# Fitting an antibody Fv to an XkdN-like protein

This site on the XkdN-like protein from Bacillaceae posed a mixed chemical problem. Acidic and amide side chains, which need polar partners once buried, lay beside hydrophobic patches on helices, strands and a loop.

Target sequence: MANTSQDVLSAFLTAEIKVEKPVSIPRLGVELIVKALDGKTIGKINEQSTHYVVRGSKREPQLDEQKFGGLLIASACTNISFGDPQMLERYSASDAGDCVQKALLAGEMAKLTKEIMKISGFEDFNDQIEEAKN

Starting Fv: VH: QVQLVQSGAEVKKPGSSVKVSCKASGGTFTNYSIHWVRQAPGQGLEWIGRIDMADGETNYNQKFKGRATITADKSTSTAYMELSSLRSEDTAVYYCAREFSFIPGLLAYWGQGTLVTVSS VL: QIQLTQSPSSLSASVGDRVTITCSASSSVRYIYWYQQKPGKAPKAWIYYTTILQSGVPSRFSGSGSGTDYTLTISSLQPEDFATYYCQQYYNKLATFGGGTKVEIK

Structure prediction before any mutation:
């Protein structure tokens, strides 16, 4: 098989780039718009979400899932800033990630993070529970 | 702090069944899967199957279909793995593992392991 | 069902060496997870989505690859890196582990 440069070029030139997706939050009557994140951004969020737990005499790193979700949503959301001074004041939050944790329910955070990871290209194509209309 | 605590070691005869429990505690998210992975002495990791703790959906390694049954009690956050028709080669440490809530298939939290010994 | 073949099955290296472990899939996958296991302990998640280091993993570790061929690299081996490393894929709600690569320090 010879080089497929023209096929590759054509794919890039005709690709639909899905960089954003609306996610419904029925409790608030709104849709939050989330964008794809790259691996470097997710890696930084992972570092920022690491805490240490004591296991016997040793301290072991553990990823704080709630903090990870908060920072992920704050970074991906494009139609509201969770770091906005009004938002921080309203929720008595120290930063955008903390604001997300205080403003959204655990189930809402789970829904948003799943969609963010999906549009970022990390989820399995055949794991499409949402096809059945949540 | 997410924690997984498994039931204790078991000694079984060939042809019998074993049921290992795995109680998950800690964390704020309830939408995750529990996986079962075993490791025979001196051998590698072998995936047995998973259960979705939210909807009860199960998936199994084809090698274990017909012998392994994974169930869950959502009210106690406990998963179970039952392996029937035991043979000596089923001697292994059986681990449960919980996915990190946002990354499917990433086994971020592990139980302490349950040694199951199958001997006459 | 996708099968993963790790190479080598074991290796010995000196402190400071660059170590590379490979994981080959029987068909194309989108990403690989890596786990570290020390004797007598449960495995630890180490690298996910091919390249992202888990909490507490030293920066001397890196992951790369695409399609069927993936690698875990330790840029400067340290004594605490003595362990067995497993690759894992997760596709269509089914997981597979590689056979493992035991890393021993000379």
């Amino acid at each position: 098989m010879a080089n497929t440069s023209q096929d590759v070029l054509s794919a890039f030139l005709t690709a639909e780039i899905k960089v954003e997706k609306p996610v419904s939050i029925p409790r608030l009557g709104v849709e939050l718009i989330v964008k794809a994140l790259d691996g470097k951004t997710i890696g930084k969020i992972n570092e920022q979400s690491t805490h240490y737990v004591v296991r016997g005499s040793k301290r072991e790193p553990q990823l704080d899932e709630q903090k990870f979700g908060g920072l992920l949503i704050a970074s991906a959301c494009t139609n509201i800033s969770f770091g906005d001074p009004q938002m921080l004041e309203r929720y008595s939050a120290s930063d955008a990630g903390d604001c997300v944790q205080k403003a959204l329910l655990a189930g809402e955070m789970a829904k948003l993070t799943k969609e963010i990871m999906k549009i970022s290209g990390f989820e399995d194509f055949n794991d499409q529970i949402e096809e059945a209309k949540n | 702090q997410v924690q997984l605590v498994q039931s204790g070691a078991e000694v079984k005869k060939p042809g019998s069944s074993v049921k290992v429990s795995c109680k998950a505690s800690g964390g704020t998210f309830t939408n995750y899967s529990i996986h079962w992975v075993r490791q025979a002495p001196g051998q590698g990791l072998e995936w047995i199957g998973r259960i979705d703790m939210a909807d009860g959906e199960t998936n199994y390694n084809q090698k274990f279909k017909g012998r392994a049954t994974i169930t869950a009690d959502k009210s106690t956050s406990t998963a179970y793995m039952e392996l029937s028709s035991l043979r000596s080669e089923d001697t292994a440490v059986y681990y449960c593992a919980r996915e990190f809530s946002f990354i499917p298939g990433l086994l971020a939290y592990w139980g302490q392991g349950t040694l199951v010994t199958v001997s006459s | 069902q996708i099968q993963l073949t790790q190479s080598p099955s074991s290796l010995s290296a000196s402190v400071g060496d660059r170590v590379t472990i490979t994981c080959s899939a029987s068909s194309s996958v989108r990403y690989i997870y890596w786990y570290q296991q020390k004797p007598g302990k449960a495995p630890k998640a180490w690298i996910y989505y091919t390249t992202i280091l888990q909490s507490g993993v030293p920066s001397r570790f890196s992951g790369s690859g695409s399609g069927t061929d993936y690698t875990l690299t330790i840029s400067s081996l340290q004594p605490e890196d003595f362990a067995t490393y497993y690759c894992q894929q997760y596709y269509n709600k089914l997981a597979t582990f590689g056979g493992g690569t035991k890393v021993e320090i000379k």

All structures and effects described here were computed, not measured. Binder residues carry HC or LC for the heavy or light chain, and unprefixed residues are the target's. Numbering is sequential along each chain. Each round mutated the baseline, the best design so far.

## Round 1

By the model's reckoning, the LC variant with R to K at position 30, Y to R at 48 and Y to K at 49 bound far more weakly than the starting design. LC Y48 had hydrogen-bonded to N46, and LC Y49 had rested on F122. The variant could not be placed reliably, so blaming the lost tyrosines is an inference.

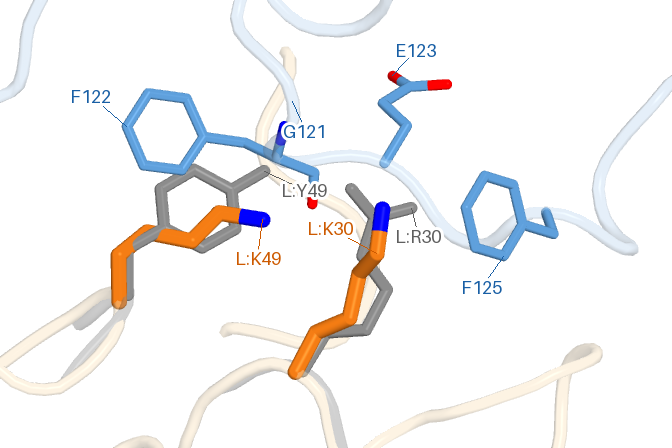
LC R to K at 30 and Y to K at 49, overlaid on the earlier pose near F122 and E123, with old side chains gray, new ones orange and target residues blue. These views use one predicted model apiece and draw its polar contacts as dashes; the discussion ignores those that don't recur across predictions.

## Round 2

The binder received HC T to Y at position 28, HC S to N at 101 and LC R to M at 30, and its predicted grip loosened. HC Y28 gained packing against Q66 and A106, but HC N101 kept only the backbone hydrogen bond to E65, and HC Y109 lost its bond there. Leaving that carboxylate short of donors probably outweighed the packing.

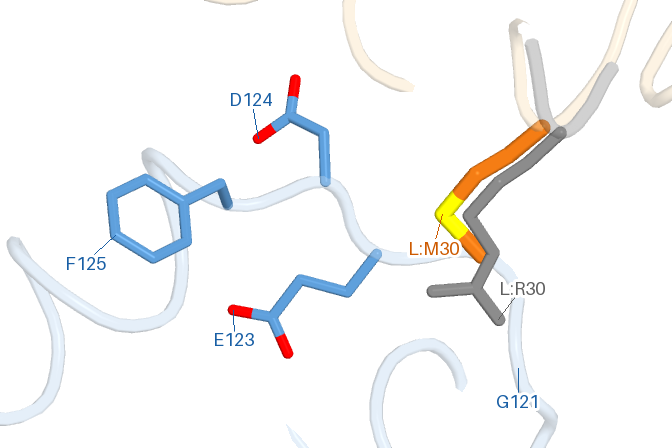
LC R to M at 30, beside E123, D124 and F125.

## Round 3

Judged against the baseline, LC Y to D at position 49 greatly diminished predicted binding. No dependable pose emerged. The mutation removed a ring from F122 and introduced a negative charge facing an acidic loop, and either could explain the loss.

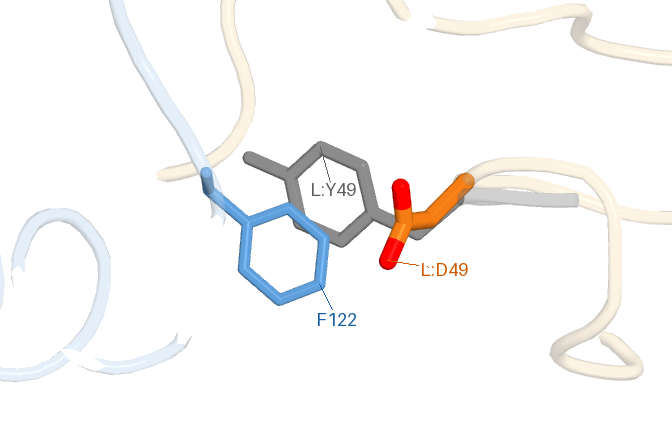
LC Y to D at 49, with F122.

## Round 4

The mutations were HC F to W at position 102, HC I to V at 103 and LC V to I at 29, and the modelled hold was looser. HC W102 still lay against E65, F68, G69 and T113 and added a hydrogen bond to T113, while the other two only grazed the target. These contacts did not explain the decline.

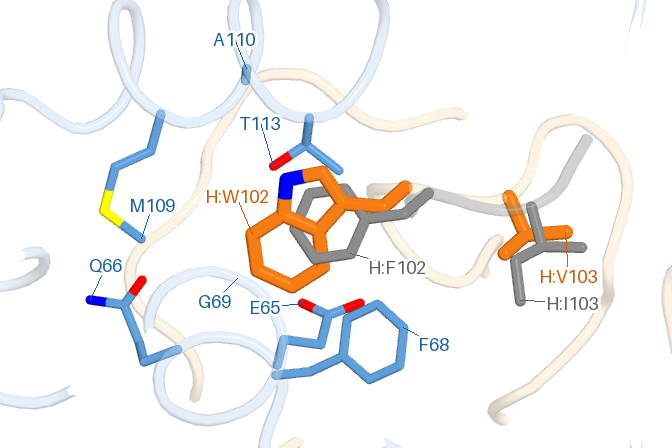
HC F to W at 102 and I to V at 103, with E65, F68, G69 and T113.

## Round 5

Predicted affinity after HC P to S at position 104, LC L to R at 53 and LC N to D at 92 stood above the baseline's, and all three were kept. Where proline had merely pressed against E123, HC S104 hydrogen-bonded to it, as did LC Y49. LC R53 brushed N46 and E47, and LC D92 brushed N126. Supplying E123 with donors was a plausible cause, though no mutation was isolated.

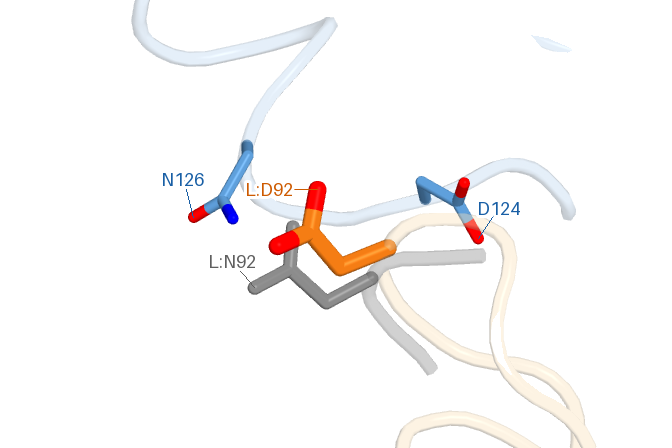
LC N to D at 92, near D124 and N126.

## Round 6

In the model, the variant with HC F to K at position 102, LC Y to W at 48 and LC S to V at 55 was a far weaker binder than the baseline. HC K102 retained T113 but left F68 and G69. The LC replacements traded hydrogen bonds to N46 and T50 for packing. Putting charge on a hydrophobic patch and greasy groups on a polar one likely mismatched both.

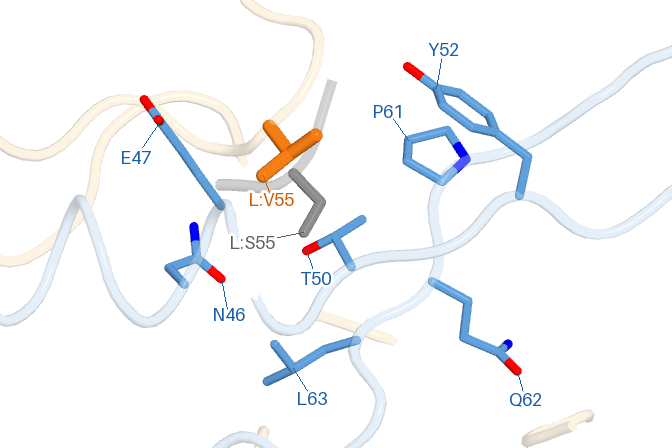
LC S to V at 55, with N46, E47 and T50.

## Round 7

The binder was altered by HC A to L at position 108, which tightened its predicted grip and set a new baseline. Alanine had made no consistent contact, and leucine only just reached L63. It may have filled space at the hydrophobic edge or steadied CDR-H3, but so light a touch did not fully explain the gain.

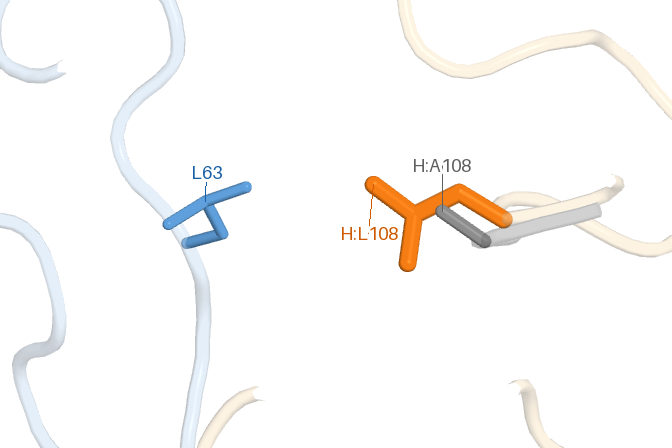
HC A to L at 108, beside L63.

## Round 8

Compared with that baseline, HC S to F at position 104 diminished computed binding. The ring lay against K114, E123 and F125, but serine's backbone and side-chain hydrogen bonds to E123 were gone. The glutamate apparently gained more from a polar partner than from added cover.

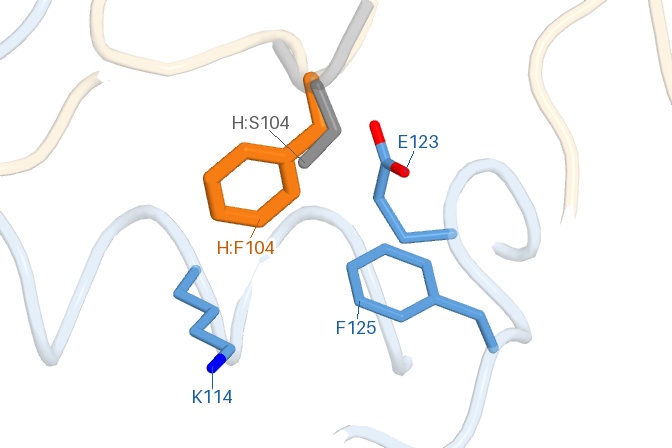
HC S to F at 104, among K114, E123 and F125.

## Round 9

With HC T to M at position 28, LC Y to F at 49 and LC I to Y at 52, the predicted hold was much looser. LC F49 stayed on F122 but lacked the hydroxyl to bond E123. LC Y52 kept G39 and lost I42, HC M28 gave up a hydrogen bond to Q66, and LC Y48 released N46. Several losses probably added together.

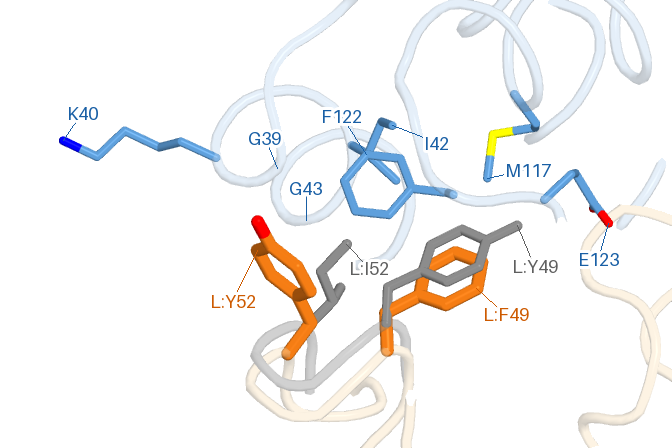
LC I to Y at 52 and Y to F at 49, with G39, I42, F122 and E123.

## Round 10

Expected affinity after HC F to W at position 102 alone stood about level with the baseline's, so phenylalanine stayed. The indole reached M109 and bonded to the E65 backbone, while HC T28 lost Q66 and HC F29 lost A106, perhaps an even trade. This suggested that round 4's decline involved the accompanying mutations or the earlier background.

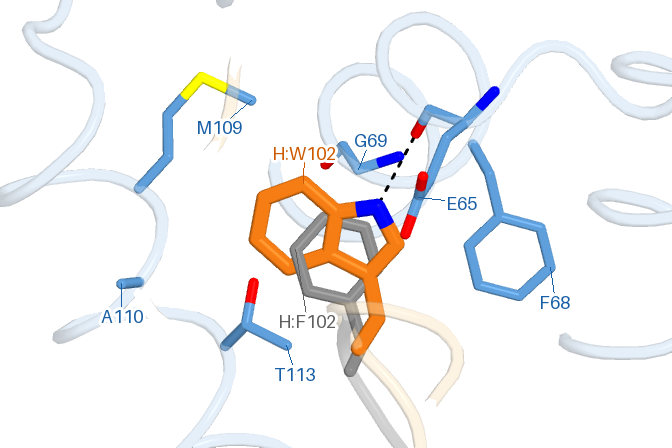
HC F to W at 102, with E65, F68, M109 and T113.

## Round 11

As modelled, the LC variant with Y to G at position 49, S to E at 55 and D to F at 92 bound far more weakly than the baseline. LC G49 scarcely reached F122 and no longer bonded E123. LC E55 found a hydrogen bond to Y52 but sat near the like charge of E47. Packing between LC F92 and E130 seemingly could not offset the missing ring and likely repulsion.

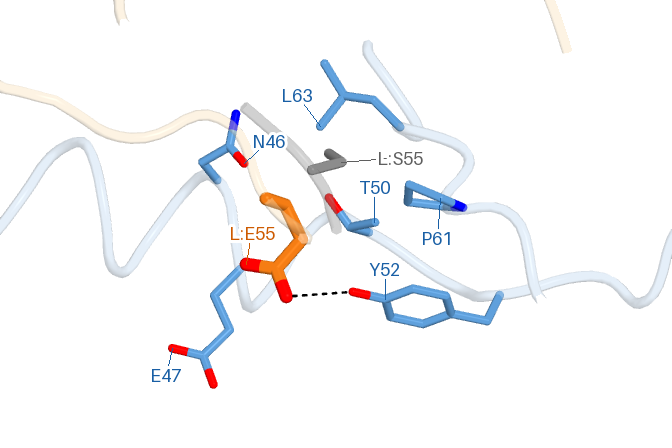
LC S to E at 55, near N46, E47, T50 and Y52.

## Round 12

The binder took HC I to V at position 103, LC R to K at 30 and LC Y to H at 31. Its predicted grip tightened, and all three entered the baseline. LC H31 remained against F122, with its hydrogen bond moved from the F122 backbone to that of G121. Yet LC K30 lost arginine's salt bridge to D124, and HC V103 lost packing against M117, so the contacts left the gain unexplained.

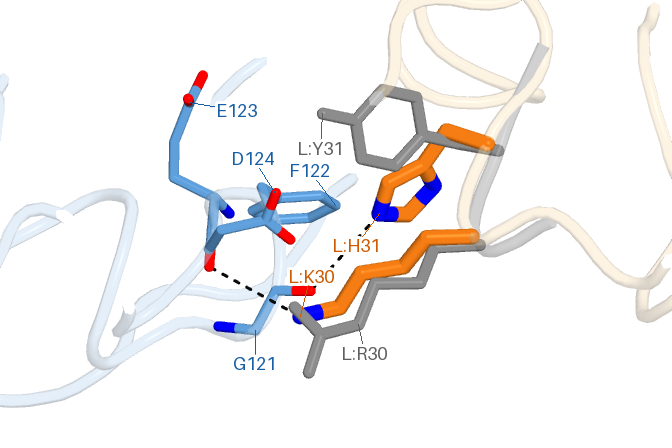
LC R to K at 30 and Y to H at 31, along G121, F122, E123 and D124.

## Round 13

Judged against the baseline, LC Y to D at position 48, Y to T at 49 and S to G at 55 sharply reduced predicted binding. These positions lost hydrogen bonds to N46, E123 and T50 respectively. The pose shifted, pulling HC F29 off A106 and M109 and HC F102 off G69. The LC side chains may therefore have helped orient the whole Fv.

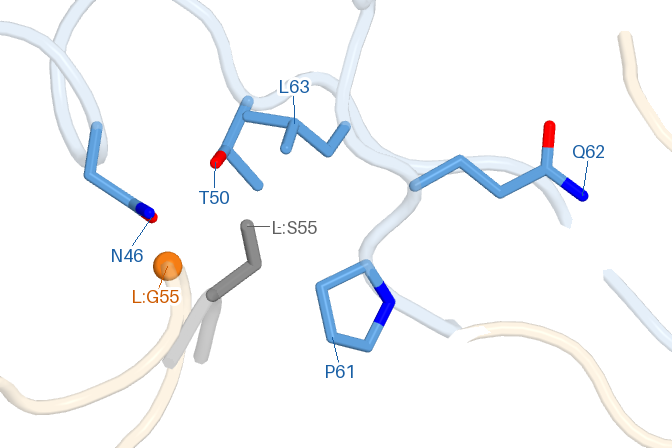
LC S to G at 55, with N46, T50 and P61.

## Round 14

The HC mutations were F to I at position 29, R to K at 98 and F to Y at 100, and the computed hold was far looser. HC I29 lost the ring's packing across E65, Q66, A106 and M109, and HC T28 let go of Q66. HC K98 preserved the E65 salt bridge, and HC Y100 still met L63, E65 and F68. The visible losses lay in CDR-H1, but subtler changes around E65 could also have mattered.

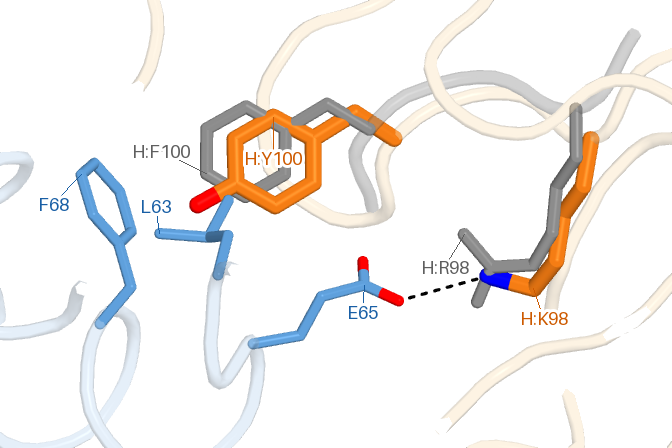
HC F to Y at 100 and R to K at 98, with L63, E65 and F68.

## Round 15

Predicted affinity after HC S to D at position 101, HC F to L at 102 and LC H to Y at 31 stood far below the baseline's. There was no trustworthy pose to inspect. Aspartate would be expected to repel E65, which serine had hydrogen-bonded, and leucine may have covered F68 and G69 less well than a ring.

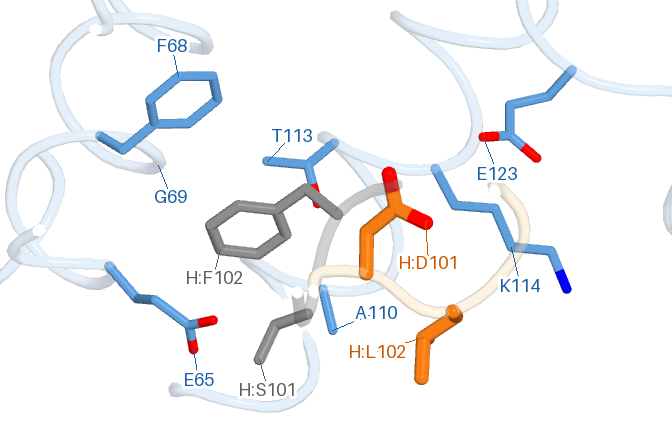
HC F to L at 102 and S to D at 101, overlaid on the earlier pose near E65, F68 and T113.

## Round 16

By the model's estimate, the LC variant with S to H at position 55, Y to K at 91 and D to S at 92 was a weaker binder than the baseline. LC H55 spread across P61, Q62 and L63 but lost the hydrogen bond to T50 and held N46 only by a backbone bond. The other two lost faint contact with D124. Serine's polar fit may have been worth more than the extra surface.

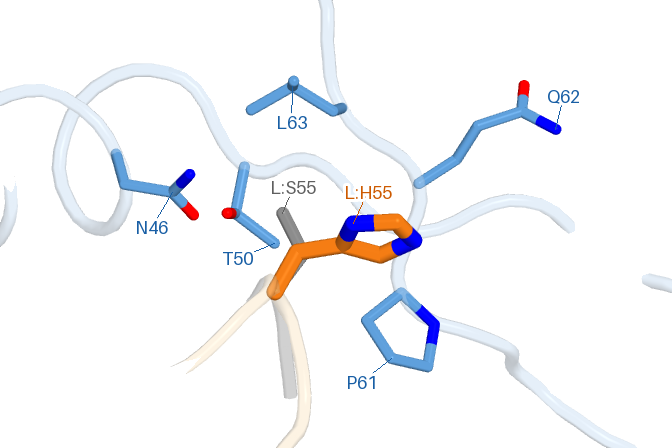
LC S to H at 55, with N46, T50, P61, Q62 and L63.

## Round 17

HC F to V at position 29 left the predicted grip about as it was, and the baseline was retained. Valine only skimmed E65 and Q66 and no longer reached A106 or M109. The ring's broad contact thus seemed dispensable, shifting suspicion for round 14 toward HC K98, HC Y100 or the lost HC T28 contacts.

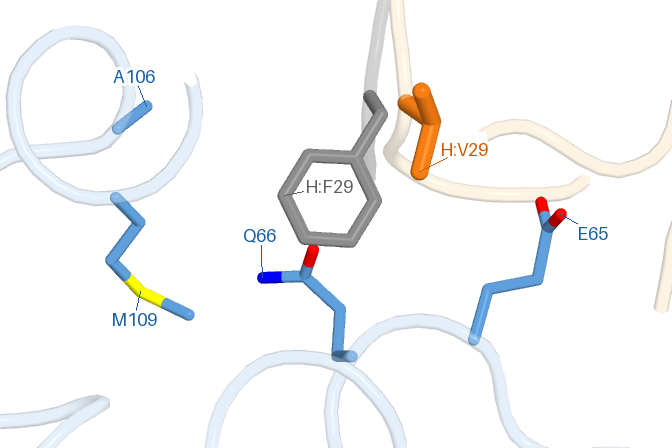
HC F to V at 29, with E65, Q66, A106 and M109.

## What the predictions favored

The best design came from round 12, with a confidently modelled interface and far stronger predicted binding than the start. Its new residues were HC V103, HC S104, HC L108, LC K30, LC H31, LC R53 and LC D92.

Final Fv: VH: QVQLVQSGAEVKKPGSSVKVSCKASGGTFTNYSIHWVRQAPGQGLEWIGRIDMADGETNYNQKFKGRATITADKSTSTAYMELSSLRSEDTAVYYCAREFSFVSGLLLYWGQGTLVTVSS VL: QIQLTQSPSSLSASVGDRVTITCSASSSVKHIYWYQQKPGKAPKAWIYYTTIRQSGVPSRFSGSGSGTDYTLTISSLQPEDFATYYCQQYYDKLATFGGGTKVEIK

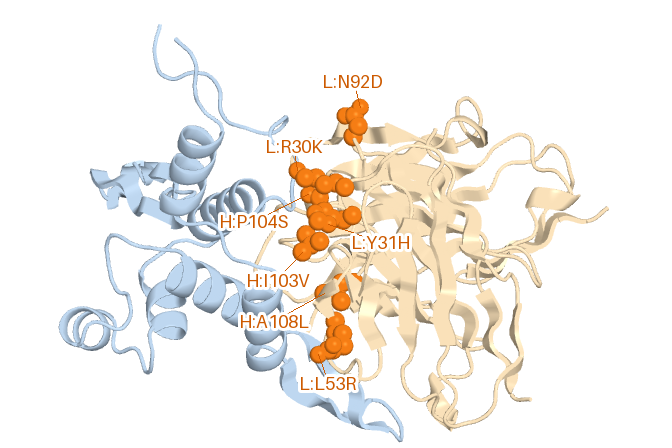
The final complex, with the target pale blue, the binder pale orange and side chains that differ from the start as orange spheres.

The predictions favored polar partners for the target's glutamates, with aromatic rings alongside. E65 took a positive charge from HC R98 and hydroxyls from HC S101 and HC Y109, while HC F100 and HC F102 covered the patch around F68. Tryptophan served about equally at HC 102, and leucine outdid alanine at HC 108. In the loop, E123 favored a small donor at HC 104, and tyrosine suited LC 49 by offering both a ring to F122 and a hydroxyl to E123. Around N46 and T50, the preferred designs kept LC Y48, LC Q54 and a compact, polar LC S55, with aliphatic LC I52 against I42.

The predictions argued against acidic residues facing E47, E65 or the acidic loop, and against trading hydrogen bonds for bulk. Every variant lacking LC Y49 or an aromatic ring at HC 102 fared far worse, although most carried several mutations. Contact area alone was a poor guide: HC F29 touched much and proved replaceable, while HC L108 touched little and improved predicted binding.